# Mutating a minibinder against a Robiginitomaculum proteophosphoglycan

The target was a proteophosphoglycan from Robiginitomaculum sp., possibly a single domain of it.

Target sequence: MDMVISKDGSWWHEGTRITRAPLVKLFSRVLRKDADGETYLVTPIEKIRIKVECAHFLAVRVDVEGSGKNQRLFFTTNTEEVIEAGPDHPISVKTDPDSLEPTPLLRVRGRLDALINRSVFYELVEHAVEVDNQLGVYSGGAFSPLGPRGVHNV

Starting minibinder: QTKLEIVLDAFSKAGVTLTPGERRIFEQAVRDTKQAIRDGKLIARPDFEFILFAADRFFELNQ

The two are predicted to dock like this:
Amino acid sequence: MDMVISKDGSWWHEGTRITRAPLVKLFSRVLRKDADGETYLVTPIEKIRIKVECAHFLAVRVDVEGSGKNQRLFFTTNTEEVIEAGPDHPISVKTDPDSLEPTPLLRVRGRLDALINRSVFYELVEHAVEVDNQLGVYSGGAFSPLGPRGVHNV
Amino acid sequence: QTKLEIVLDAFSKAGVTLTPGERRIFEQAVRDTKQAIRDGKLIARPDFEFILFAADRFFELNQ
Repeated sequence: MDMVISKDGSWWHEGTRITRAPLVKLFSRVLRKDADGETYLVTPIEKIRIKVECAHFLAVRVDVEGSGKNQRLFFTTNTEEVIEAGPDHPISVKTDPDSLEPTPLLRVRGRLDALINRSVFYELVEHAVEVDNQLGVYSGGAFSPLGPRGVHNV
Repeated sequence: QTKLEIVLDAFSKAGVTLTPGERRIFEQAVRDTKQAIRDGKLIARPDFEFILFAADRFFELNQ
């Protein structure tokens, strides 16, 4: 089946964007990424492989509660799910070794991730603190590194 | 398994519960999708494309 999840979280069927938000939300709830590293739409009768360009969701908003080690970060996805970052939903940042471009991810469920969009990531950095030469954020009792001090050096 | 059951199972797996009024609209959406395929206006292979078209029609009717 020709289904693609683009980097911006949009869904495409045979090269045509699925514009109906409740339809995207419905299908996002039957997503599963398996141990083989592939992503599927799964029903009781069918398991269909789909393509994912970057991540399965886009985090389009962050809300911050508290401060310091008591800080809580709540991300809202393009499918309107609200997720508190922490041990069950970790933040991880991959940094391209050549361009130094960060790819910040939030674990949504199972092996599915949300890409933290650029503006939300920059907002997140404003709440970061340095621990052991690592810039990072606290949420839900966990510290998540965002990169070394001096981001352009990673 | 019937086309109606296939789409209901997908909605159930997605955690969607239909009200009685929505159930009637849902059944109409499934019938409309079957008719569009019979008329040659849609091709739904695999069965997941039937779910896609029927769900799209349901959300259209349920606005």

All structures and binding outcomes described here were computed predictions, and none was measured.

## 1. K13R/Q63L

With K13R/Q63L, the binder ranked far worse than the starting design. Binder K13, in helix 1, had rested against target V30 and V42, while the terminal Q63 only grazed target R20. The variant had no reliable placement on the target, a result that these contacts did not explain.

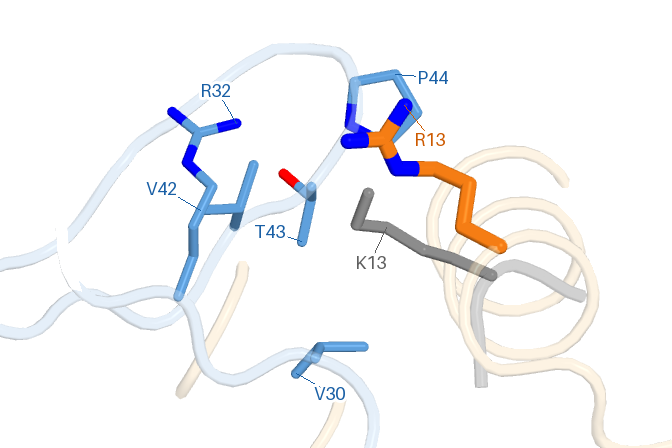
K13R near target V30, V42, T43 and P44, with the old side chain gray, the new one orange and target residues blue. Dashes in these pictures mark polar contacts in a single prediction; the description keeps to bonds found in a majority of the models.

## 2. L52W/D56M

The calculation strongly disfavored L52W/D56M. In helix 3, binder L52 had nestled against target H13, L23 and F27, and D56 had formed a salt bridge with target R20. No dependable complex emerged. Tryptophan may have been hard to accommodate, and methionine could not supply the charge pairing.

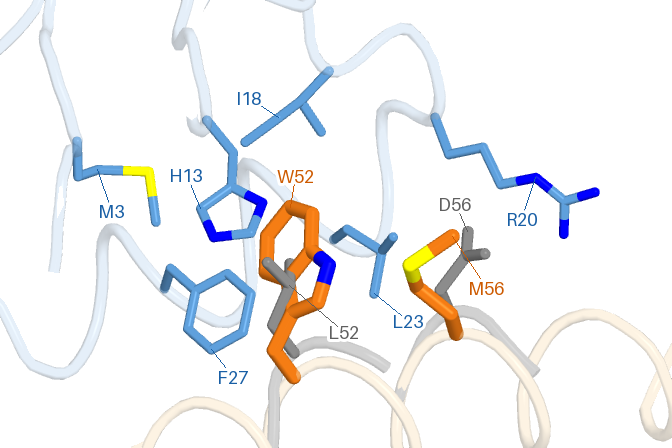
L52W/D56M among target H13, R20, L23 and F27.

## 3. E49I/F59I

Predicted binding was much weaker after E49I/F59I. Binder E49 had hydrogen-bonded to target H13, and F59 had covered target R20, P22 and L23. The model could not place the variant with confidence. Losing the hydrogen bond and the aromatic surface may have outweighed any relief of repulsion between E49 and target E14.

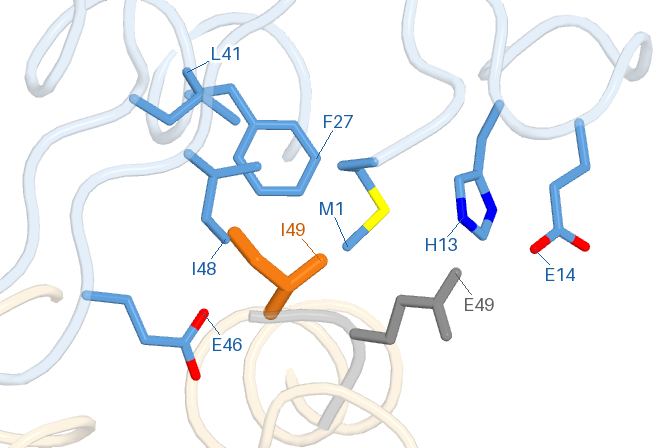
E49I near target M1, H13 and E14.

## 4. F11P/D56Y

F11P/D56Y ranked far below the starting design, and its binding mode was uncertain. Binder F11 had lain against target L26. Proline lacks a backbone amide hydrogen and may have distorted helix 1, while tyrosine could not reproduce the D56 salt bridge to target R20.

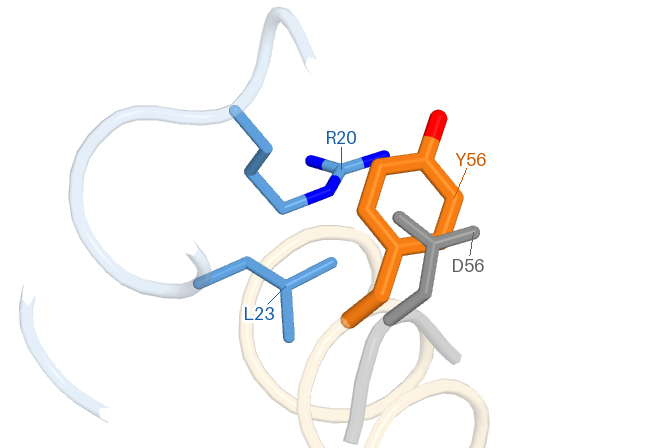
D56Y beside target R20 and L23, with the variant overlaid on the earlier pose.

## 5. F48Y/F59Q

The pair F48Y/F59Q was heavily disfavored by the calculation and yielded no trustworthy pose. Binder F48, early in helix 3, had occupied a largely nonpolar pocket formed by target M1, F27, L41, T43 and I48. A hydroxyl may have been costly to bury there, and glutamine at 59 offered less hydrophobic cover for target P22 and L23.

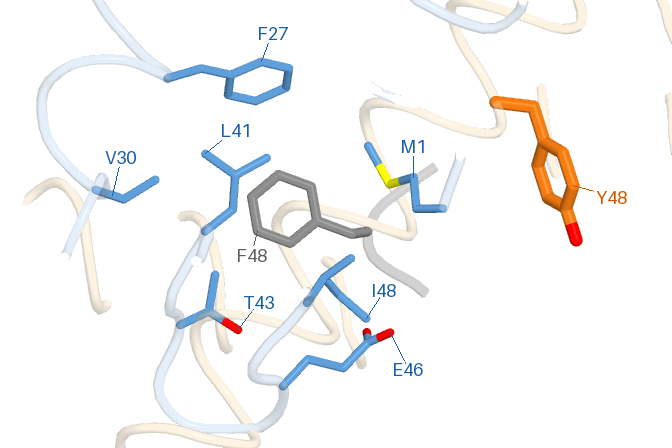
F48Y among target M1, F27, L41, T43 and I48, with the variant overlaid on the earlier pose.

## 6. A10F/D47H

A10F/D47H ranked better than the starting design and was carried forward. Binder A10, in helix 1, had only brushed target V30 and T43, whereas F10 pressed against both and reached L26 and F27. Binder H47 kept the backbone hydrogen bond to target E46 while removing the like charge of aspartate.

Binder K13 also gained contact with target T43 and P44, although I51 lost target F27. Filling a hydrophobic gap and relieving repulsion were both plausible benefits, but the round did not separate them.

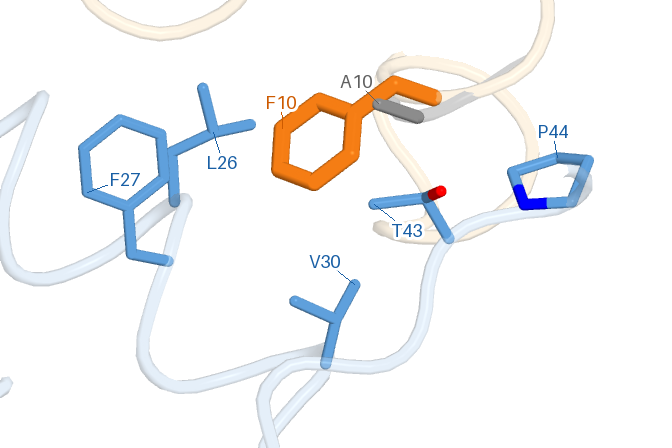
A10F beside target L26, F27, V30 and T43.

## 7. A14E/F48K

Against the new best design so far, A14E/F48K gave far weaker predicted binding. Binder A14, in helix 1, had touched target L26 and made a backbone hydrogen bond with target R29. The variant found no convincing position, perhaps because both mutations brought charge to nonpolar surfaces, particularly the pocket around binder F48.

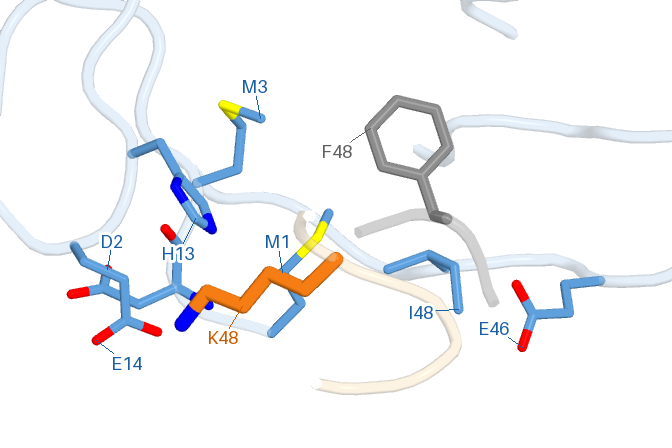
F48K near target M1, M3, E46 and I48, with the variant overlaid on the earlier pose.

## 8. Q1N/F10V/F59I

The ranking fell steeply with Q1N/F10V/F59I. The binder's first residue lost only a marginal contact with target I45, and I59 still met target P22 and L23 while adding R20. Binder V10, however, retained only target L26, giving up F27, V30 and T43, and K13 slipped away from target V42, T43 and P44. Reduced packing along helix 1 seemed the likeliest cause, despite some new contacts from helix 3.

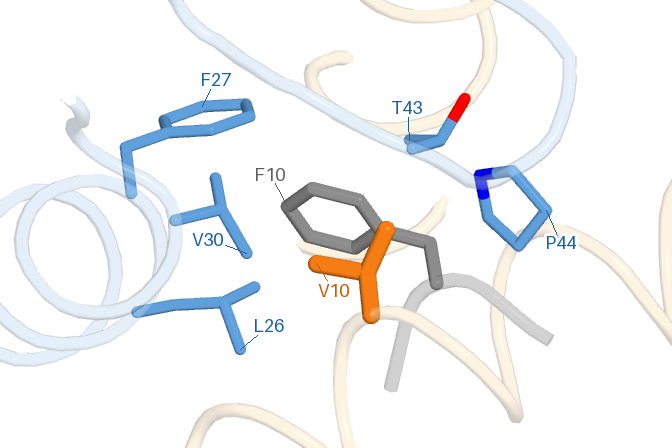
F10V near target L26, F27, V30 and T43.

## 9. F11S/L52G

F11S/L52G ranked much worse than the best design so far, with no well-defined complex. Serine removed the binder ring that had met target L26, and glycine removed the side chain that had met target H13, L23 and F27. Both helices thus lost hydrophobic surface, and glycine may also have loosened helix 3.

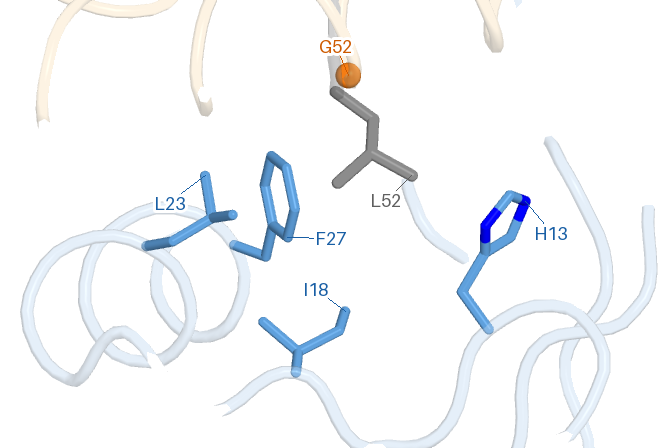
L52G near target H13, L23 and F27, with the variant overlaid on the earlier pose.

## 10. F10L/F59L

For F10L/F59L, predicted binding was far weaker and the placement unreliable. Binder F10 had spanned target L26, F27, V30 and T43, and F59 had covered target P22 and L23. Leucine preserved hydrophobicity, so the size or flat shape of at least one ring probably mattered.

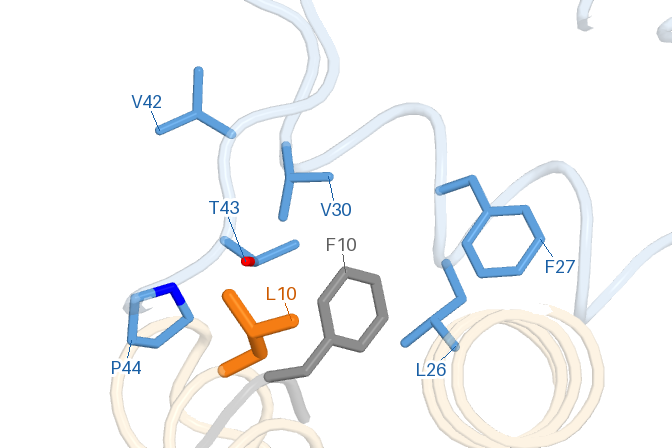
F10L among target L26, F27, V30 and T43, with the variant overlaid on the earlier pose.

## 11. F48L/F59L/Q63P

The calculation disfavored F48L/F59L/Q63P by a wide margin and settled on no credible pose. Binder Q63 had scarcely reached the target, which made the two lost rings the more likely explanation. Leucine may have underfilled the pocket at target M1, F27, L41 and T43, although F59L was also present in round 10 and could have contributed to both results.

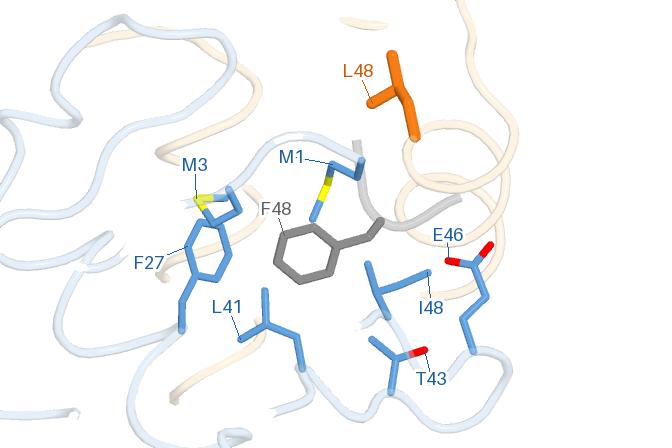
F48L among target M1, F27, L41 and T43, with the variant overlaid on the earlier pose.

## 12. A14Q/F53L/A55M

A14Q/F53L/A55M ranked far worse. Binder Q14 touched target V30 but lost alanine's contact with L26 and its backbone hydrogen bond to R29. In helix 3, L53 no longer held target H13, whereas M55 reached target L23, L26 and F27, far more than alanine had. Binder K13 and V16 also lost contacts, suggesting that the larger side chains had displaced helix 1.

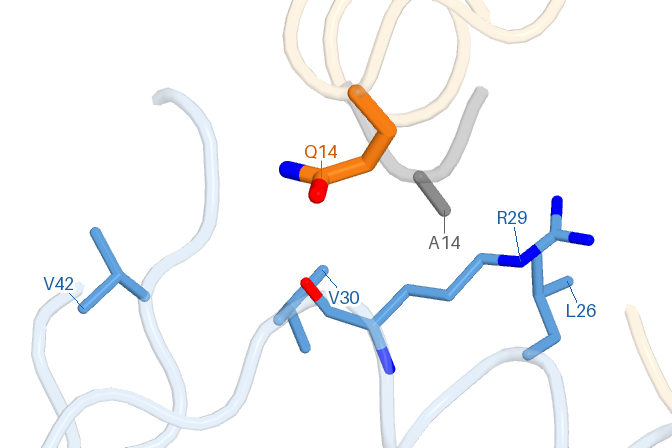
A14Q near target L26, R29 and V30.

## 13. K13P/A55T/D56E

Predicted binding weakened sharply with K13P/A55T/D56E. Binder K13 had lain across target V30, V42, T43 and P44, but proline only skimmed this region. Binder D9 and A14 lost packing too, consistent with a disturbed helix 1. Binder T55 met target L26, while E56 kept target L23 but lost the R20 salt bridge, so charge alone did not preserve that pairing.

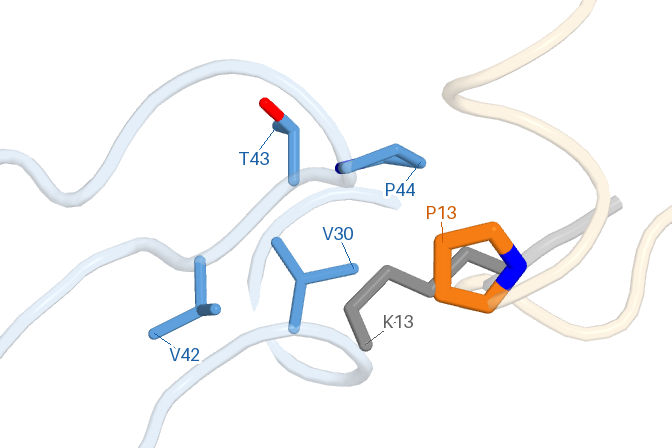
K13P near target V30, V42, T43 and P44.

## 14. F10H/F48K

F10H/F48K was strongly disfavored by the calculation, and the binder's position could not be resolved. Both binder phenylalanines had contacted target F27 and T43 within a broad hydrophobic patch. A polar ring and a charged chain were probably poor substitutes there, echoing the result with F48K in round 7.

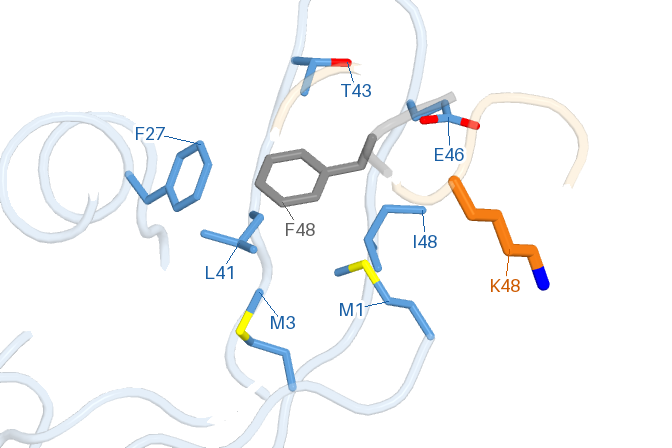
F48K among target M1, F27, L41 and T43, with the variant overlaid on the earlier pose.

## 15. K13Q/L52Y/F59W

K13Q/L52Y/F59W ranked worse than the best design so far. Binder Q13 exchanged lysine's broad packing for a hydrogen bond to the backbone of target V42. The larger aromatics kept the earlier contacts, with Y52 adding target I18 and W59 adding target L26. These gains apparently did not offset the losses, which included packing between binder D9 and target P44 and between binder E49 and target H13.

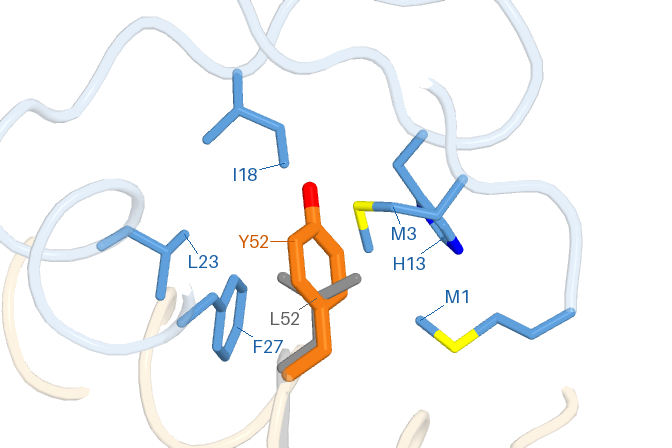
L52Y among target H13, I18, L23 and F27.

## 16. P46E/F53M

The ranking was essentially unchanged by P46E/F53M, and neither mutation was kept. In the loop before helix 3, binder P46 had touched target M1, E46 and I48, whereas glutamate retained only M1. Binder M53 lost the contact with target H13. A new salt bridge between binder R45 and target E14 may have compensated, or the lost contacts may have mattered little.

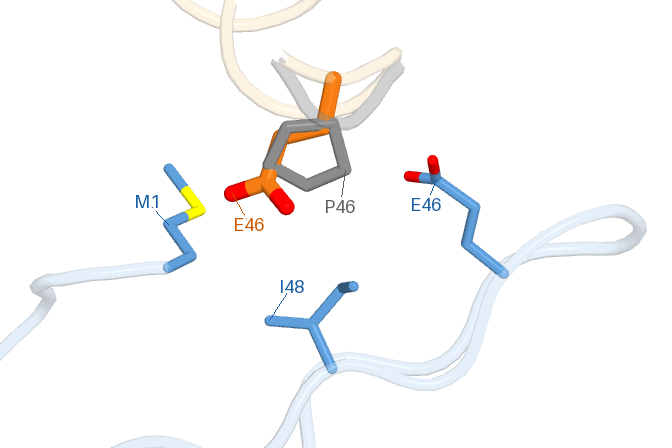
P46E near target M1, E46 and I48.

## 17. D9E/K13Y/P46S

D9E/K13Y/P46S gave stronger predicted binding and replaced the best design so far. Binder Y13 lay against target V30, T43 and P44, a surface plausibly suited to a broad ring, though it lost V42. Binder E9 gave up target P44, and S46 only grazed target I48. Binder F48 gained target V42 and E46 but lost F27, and A14 lost target L26.

The salt bridge from binder R45 to target E14 reappeared, suggesting that replacing P46 let the loop rearrange. That bridge had come without a net gain in round 16, so Y13 may have contributed, although no variant isolated it.

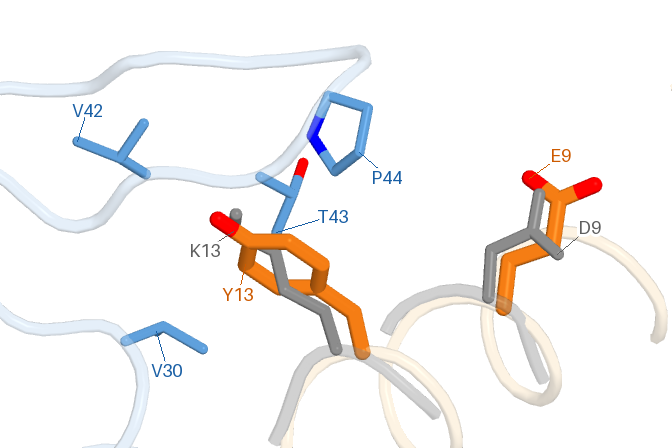
K13Y and D9E near target V30, V42, T43 and P44.

## What the predictions favored

The best design overall combined A10F/D47H with D9E/K13Y/P46S. It ranked far better than the starting design, and its interface was predicted with confidence.

Final minibinder: QTKLEIVLEFFSYAGVTLTPGERRIFEQAVRDTKQAIRDGKLIARSHFEFILFAADRFFELNQ

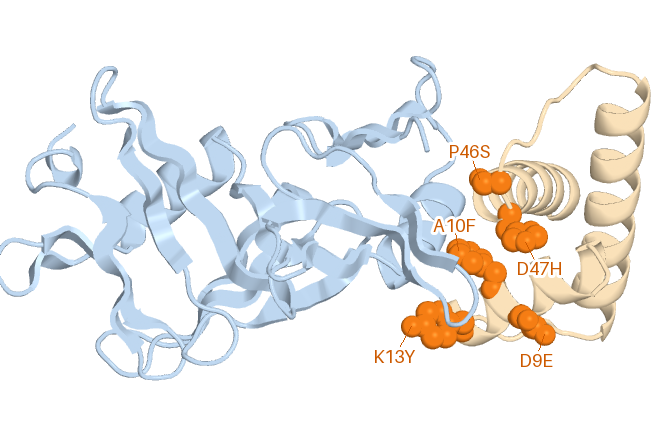
The final complex, with the target pale blue, the binder pale orange and side chains that differ from the start as orange spheres.

Because mutations always came in groups, the preferences at single positions remained inferences. The predictions favored an aromatic face on binder helix 1, with F10 against target L26, F27, V30 and T43, F11 against L26, and Y13 over V30, T43 and P44. A small residue at 14 accompanied the backbone hydrogen bond to target R29.

On helix 3, they favored phenylalanine at 48 in the pocket around target M1, L41 and I48, leucine at 52 against H13, L23 and F27, and phenylalanine at 59 over P22 and L23. Polar pairings bordered this core, with binder D56 meeting target R20, E49 meeting H13 and R45 meeting E14. An uncharged residue at 47 appeared to suit the nearby target E46, while positions 9 and 46 tolerated change.

The predictions argued against proline or glycine within the helices, polar or smaller replacements for the interface rings at 10, 11, 48 and 59, and loss of the aspartate at 56. Added bulk at 52 or 55 also appeared only in disfavored designs, even when it made new contacts.